# Fitting a minibinder to the C-terminal domain of an RNA polymerase alpha subunit

The surface covered by this binder lay where two of the target's helices began, each led in by a loop. It offered exposed backbone, small polar side chains, a nonpolar patch and several positive charges. The target was a bacterial protein containing an RNA polymerase alpha subunit C-terminal domain, and the starting design was a three-helix minibinder of 65 residues.

Target sequence: MATSKKTLRICNKGHKYYKSTDCPTCPTCEQELEPESGFLSTLSAPARRALENNGITTVQQLSQYSEADILAYHGMGPGSLPKLRAALQTNGLAFKPQSIDKQK

Starting design: MSLLDLLIERLVERLIEQFPGDADYIEAEVFRRVKRRTGALDRTIKRRIDEILDRKWDEYWRRRS

Predicted complex (target, then binder):
Amino acid sequence: MATSKKTLRICNKGHKYYKSTDCPTCPTCEQELEPESGFLSTLSAPARRALENNGITTVQQLSQYSEADILAYHGMGPGSLPKLRAALQTNGLAFKPQSIDKQK
Amino acid sequence: MSLLDLLIERLVERLIEQFPGDADYIEAEVFRRVKRRTGALDRTIKRRIDEILDRKWDEYWRRRS
């Protein structure tokens, strides 16, 4: 069962974590570097640039747009949406609601 | 240029013509086809696709401005 020993470590910033023999990196420091923008790394480079070029770099910003708005960007297509939906849901957010027929 | 890179480049070029607006679909489809045809490691394939797709996407759209 035990393929590695766990040793409590404290990183340069005071975060506590357990280190296996093969994983020296502090995971808390990694998360703090990209807490609201980490979803961009999951996208293809063209899709990532499409969002960045339109000023969308956080999930909070992303939640201000509908899926249709996002699909209109160069480099975005249906293949991109599952990744974006997952990022929003992980952060307790959702895309802006689709148009409702109350604009009569 | 490696044989892996040549395969990826050809697939990316073909798929961009078919799906010019959906880079994430192209990435996934190229990965699926390359993994099926080679014994390369997943992380190697993903790294090469990311680099090649980024470059080929820019070339494709720059020429069609």

A script chose the substitutions, building each candidate from the best design so far. Nothing was measured in a lab: the structures and all changes in binding were a model's predictions.

## The serines and the nonpolar patch

The first candidate carried A23M and D24Q, at the start of the binder's second helix. Predicted affinity was much lower, and the model could not place the binder reliably. A23 had rested against target P46, while D24 had hydrogen-bonded to target S44 and S80 and formed a salt bridge with K83. Added bulk or lost charge could have upset this arrangement.

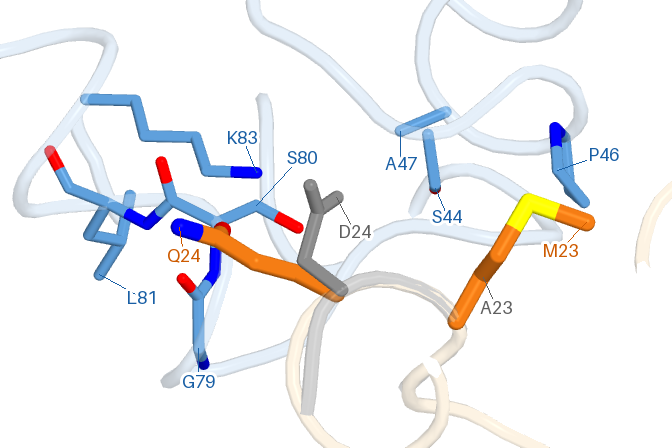
D24Q and A23M laid onto the earlier pose near target S44, P46, S80 and K83, with old side chains gray, new ones orange and target residues blue. In every panel, a dashed line is a polar contact in that particular model; some don't hold up in repeat predictions, and the text doesn't count them.

The next candidate combined Q18K in the first helix with D54I in the third, and predicted affinity was much higher. Position 18 made no steady contact in either form. D54 had touched target A45 and paired with the charge of R49; isoleucine gave up that salt bridge and lay against A45, P46 and R49 together. Binder L53 also gained contact with target P46, and binder D50 a salt bridge with target R48. A branched hydrocarbon probably suited this patch of alanine, proline and arginine stalk better than a carboxylate. Both substitutions were kept.

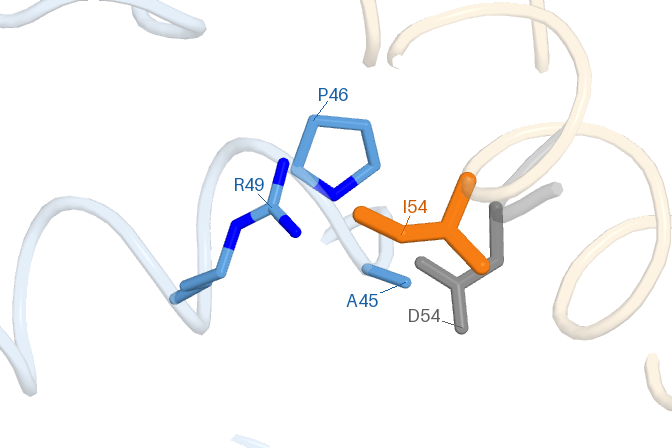
D54I beside target A45, P46 and R49.

G21D, D24E and L53N together gave much lower predicted affinity. In the loop before the second helix, D21 gained hydrogen bonds to target H74, M76 and G77. The longer E24 still reached target S44 and K83 but lost the hydrogen bond to S80, and N53 put a polar amide against target P46. Binder W57 also let go of target H74, and binder E27 of its salt bridge with K83. The new bonds apparently could not offset a poorer fit elsewhere.

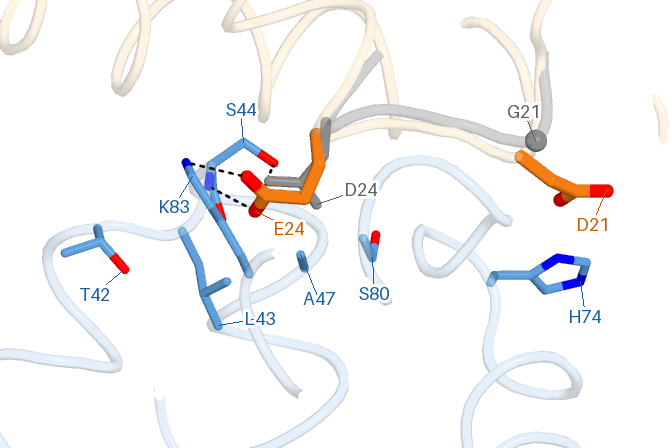
D24E and G21D with target S44, H74, S80 and K83.

## The rim around target K83

With G21N, A28D and Y60W, predicted affinity was higher. N21, like the glycine before it, only grazed the target around M76 and G77, and W60 in the third helix found no steady partner. The clearest change was in the second helix, where D28 formed a salt bridge with target K83 that alanine could not offer. Binder D22 also met target P78, and binder E27 hydrogen-bonded to the backbone of target S44. The new charge pair was a plausible cause, though not an isolated one, and all three substitutions were carried forward.

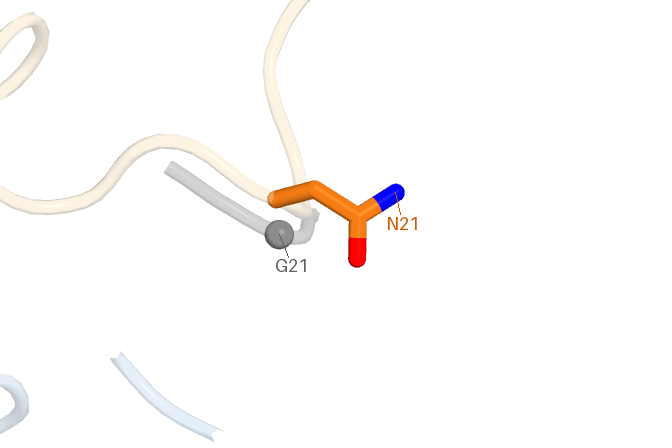
G21N, with no target residue close enough to be drawn.

E17P in the first helix and R37L in the second left predicted affinity about the same, and neither was adopted. Neither position held a steady target contact before or after. Elsewhere, binder K46 gained a hydrogen bond to the backbone of target S41, while binder E27 lost its salt bridge with target K83.

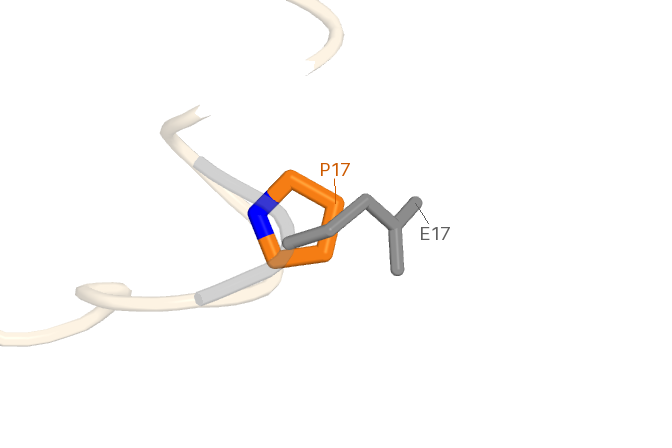
E17P, with no target residue within drawing range.

A candidate with D24H, K46V and W57L had much lower predicted affinity and no dependable binding position. Histidine replaced the carboxylate held among target S44, S80 and K83, and leucine replaced a broad ring in the third helix that had covered target P46, H74 and G75. Binder K46 had no steady contact in the best design so far, making the other two substitutions the likelier causes.

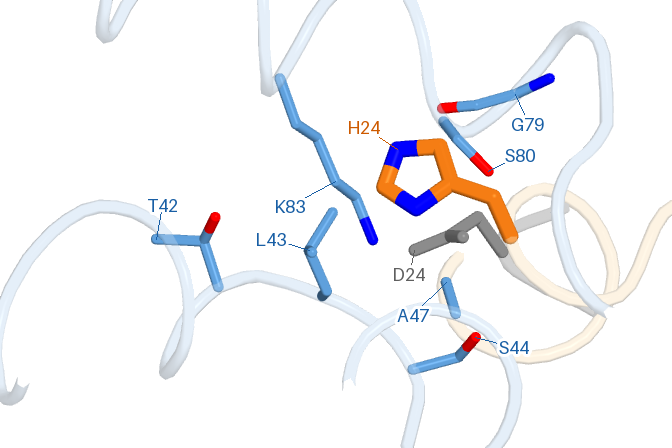
D24H laid onto the earlier pose among target S44, G79, S80 and K83.

## The tryptophans and the positions outside the contact surface

Predicted affinity was lower with D28Q, W57F and W61Q. Neutral Q28 lost the salt bridge to target K83. F57 still covered target P46 and G75 but no longer touched H74, and it lacked the ring NH with which tryptophan could donate a hydrogen bond. Q61 stayed against target H74. Binder N21 gained backbone hydrogen bonds to target M76 and G77, but the losses, including contacts made by binder D22 and E27, seemed to weigh more.

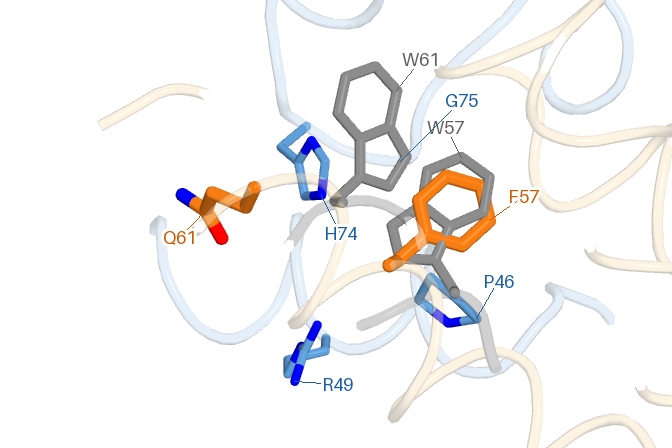
W57F and W61Q near target P46, R49, H74 and G75.

K18Q and W60Y restored two starting residues, and predicted affinity was essentially unchanged. Neither position engaged the target steadily in either form. This suggested that the earlier gains had come from D54I and from G21N or A28D. The best design so far retained K18 and W60.

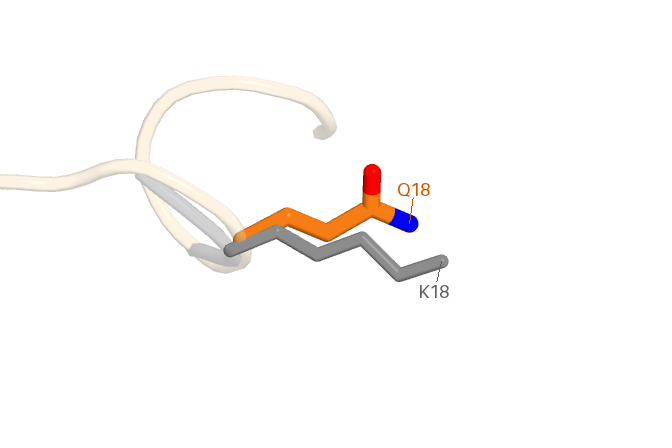
K18Q, with no target residue near enough to show.

The following candidate brought L6R, V34A, T38S and R64N, and its predicted affinity was higher. These sat in the first helix, the second helix, the loop after it and the third helix, respectively. None had a steady target contact before or after, so the contacts did not explain the gain. All four were kept.

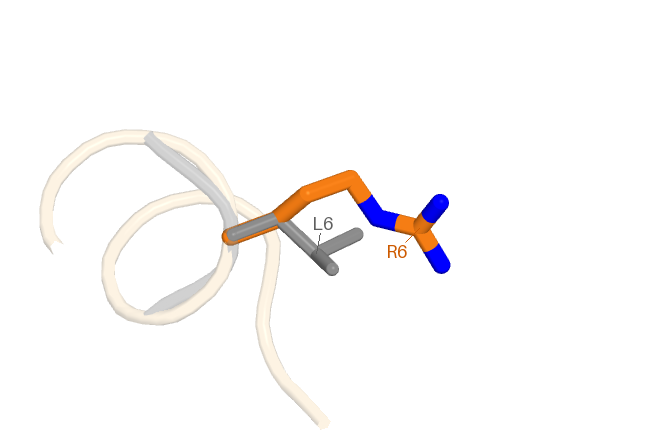
L6R, with the old binder laid onto the new pose and no target residue close enough to be drawn.

## The binder's loop and its acidic contacts

D22Y and L53I made predicted affinity much lower, leaving the binder's placement uncertain. In the loop, D22 had fitted against target G77 and P78 and hydrogen-bonded to the backbone of G79. Aspartate is well suited to the exposed backbone NH groups at the start of a helix, a role that bulky tyrosine would struggle to fill. Isoleucine at 53 may also have altered the fit against target P46.

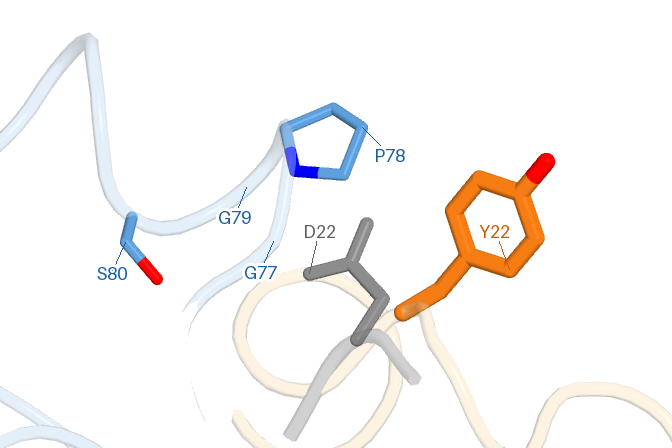
D22Y laid onto the earlier pose beside target G77, P78, G79 and S80.

For D24S, E27Y, L53Q and W57L, predicted affinity was far lower, and no convincing complex emerged. The first two removed acids that had hydrogen-bonded to target S44. The others changed the cover over target P46, making one side chain polar and the other smaller. With so much altered, no single cause could be picked out.

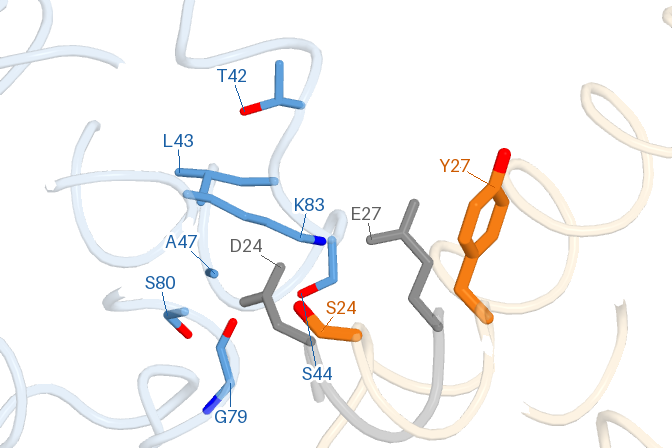
D24S and E27Y laid onto the earlier pose near target S44, S80 and K83.

## The third helix against target A45, R48 and R49

Y25A, D28N and I54D came next, with much lower predicted affinity. Position 25, in the second helix, only brushed target G79 either way. N28 had no charge to pair with target K83, and D54 regained its salt bridge with target R49 at the cost of contact with P46. Either of those changes could have accounted for the drop.

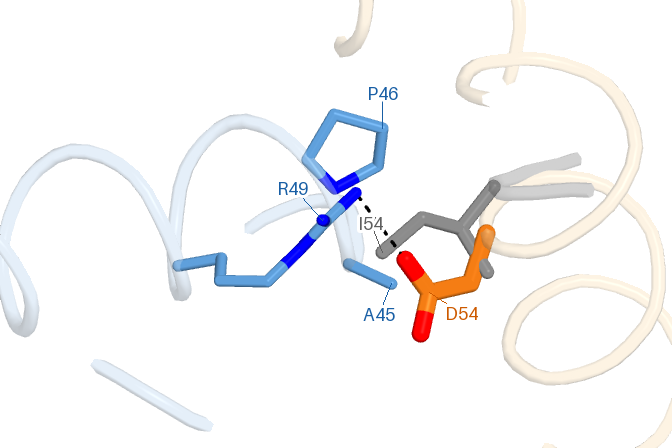
I54D beside target A45, P46 and R49.

Pairing D28G with D50E also gave far lower predicted affinity. Glycine removed the salt bridge to target K83 and may have loosened the binder's second helix. E50 kept its negative charge yet lost the salt bridge to target R48, suggesting that side-chain length mattered for that pairing.

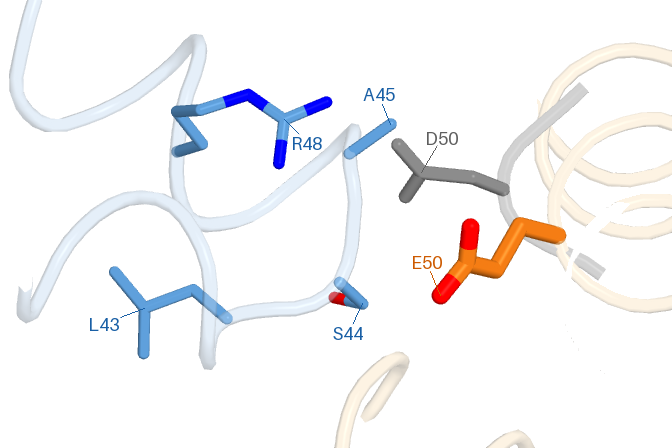
D50E near target L43, S44, A45 and R48.

When D28E accompanied I54D, predicted affinity was much lower. This time the salt bridge from position 28 to target K83 survived, while D54 again paired with target R49 and left P46. That pointed toward the loss of isoleucine, although binder D22 also lost contact with target P78, and binder E27 its hydrogen bond to the S44 backbone.

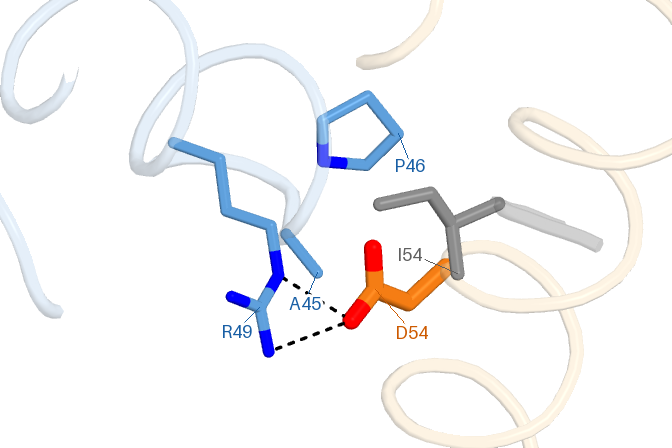
The I54D substitution facing target A45, P46 and R49.

## Around the start of the second helix

A23F, D24H and D50H produced much lower predicted affinity, and the model settled on no trustworthy arrangement. Phenylalanine put a large ring where a methyl group had met target P46. The histidines replaced acids that had paired with target K83 and R48. Crowding and lost charge were both reasonable explanations.

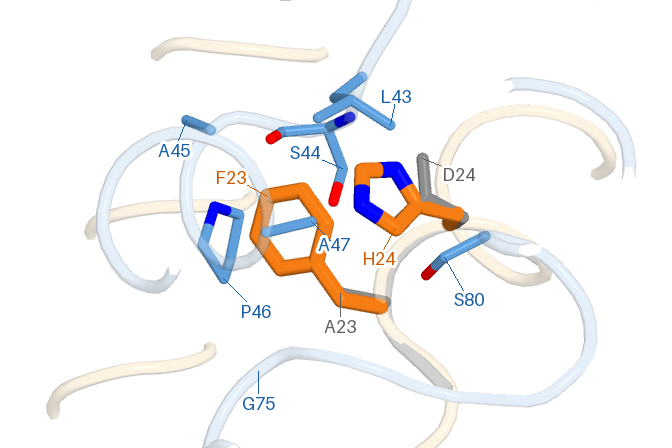
D24H and A23F laid onto the earlier pose near target S44, P46, G75 and S80.

Predicted affinity was far lower for N21S, D22V, A23I and W61A, whose binding position was also unresolved. Valine could not reproduce an aspartate's hydrogen bond to the backbone of target G79, isoleucine needed more room beside target P46, and alanine removed the ring that had leaned on target H74. N21 had made only glancing contact and seemed a less likely cause.

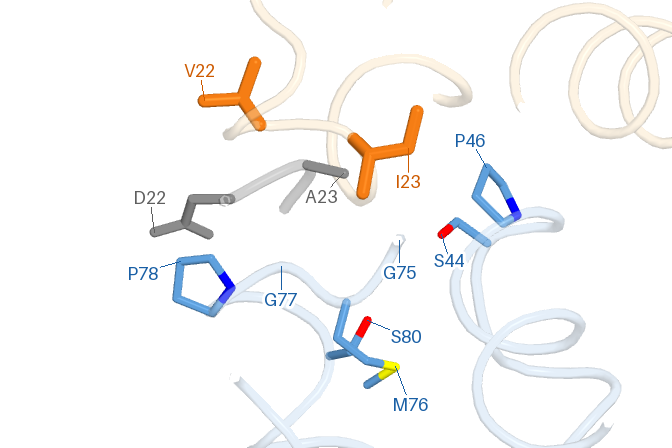
A23I and D22V with target P46, G75, G77 and P78.

The candidate carrying D24N, S38T, I49L and I54D had much lower predicted affinity. N24, nearly the shape of aspartate, preserved the hydrogen bonds to target S44 and S80 but lost the salt bridge to K83. Binder positions 38 and 49 made no steady contact. Because D54 also gave up target P46, the cost of neutralizing position 24 could not be separated out.

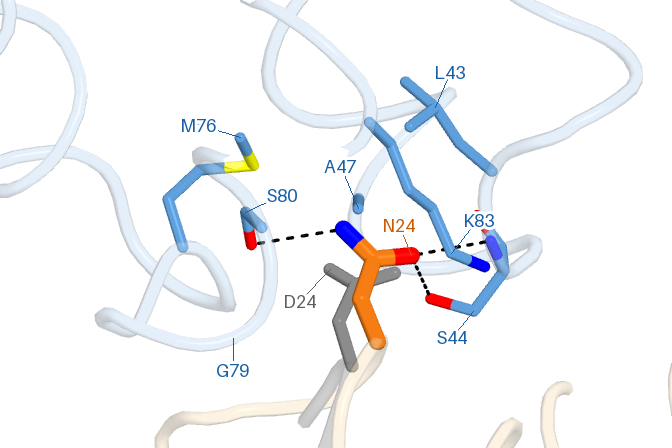
D24N among target L43, S44, S80 and K83.

With N21G, Y25E, I54D and W60Y, predicted affinity came out much lower. Positions 21 and 25 still only skimmed the target, and W60Y had already been tolerated alongside K18Q. The most conspicuous change was that D54 traded nonpolar contact with target P46 for a salt bridge with R49, which again looked like a poor exchange.

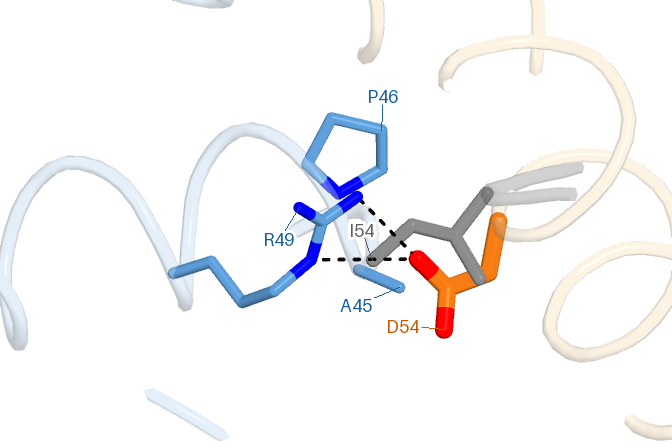
I54D shown with target A45, P46 and R49.

D22S and R43L led to far lower predicted affinity, with no reliable placement on the target. Binder R43, in the third helix, had held no steady contact, which made D22S the likelier cause. Serine can form hydrogen bonds, but it is shorter and uncharged, and may have been unable to replace aspartate at the backbone of target G79. An effect of R43L on the binder's own fold remained possible.

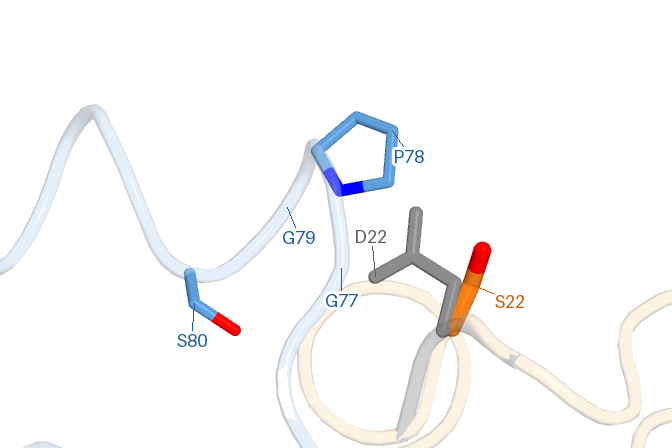
D22S laid onto the earlier pose beside target G77, P78, G79 and S80.

## The whole interface

The best design overall was the candidate that added L6R, V34A, T38S and R64N to the previously retained Q18K, D54I, G21N, A28D and Y60W. Its predicted affinity was much higher than that of the starting design, and its interface was modelled with confidence.

Final design: MSLLDRLIERLVERLIEKFPNDADYIEDEVFRRAKRRSGALDRTIKRRIDEILIRKWDEWWRRNS

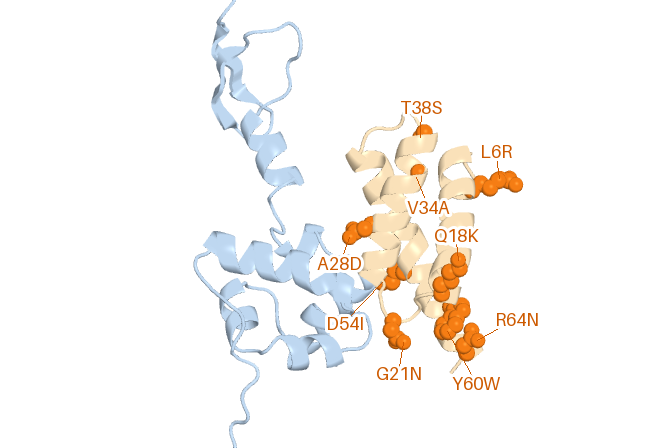
The final complex, with the target pale blue, the binder pale orange and side chains that differ from the start as orange spheres.

The predictions favored nonpolar cover over target A45 and P46. On the binder, that meant a small alanine at 23, leucine at 53, isoleucine at 54 and tryptophan at 57, with W57 and W61 also resting against target H74. The case for I54 was especially consistent: every candidate that restored aspartate had much lower predicted affinity, despite regaining a salt bridge.

Around that patch, the predictions favored acids, mostly short ones. Binder D22 met the backbone of target G79, binder D24 joined target S44, S80 and K83, and binder E27 reached the S44 backbone. Binder D28, D50 and D58 paired with target K83, R48 and R49, respectively.

Since substitutions always came in groups, these individual preferences were inferences. The changes to avoid, as far as the predictions went, were added bulk at binder positions 22 to 24, replacement of the aspartates at 22, 24 or 50, loss of the charge at 28, a smaller side chain at 57, and polar residues at 53 or 54.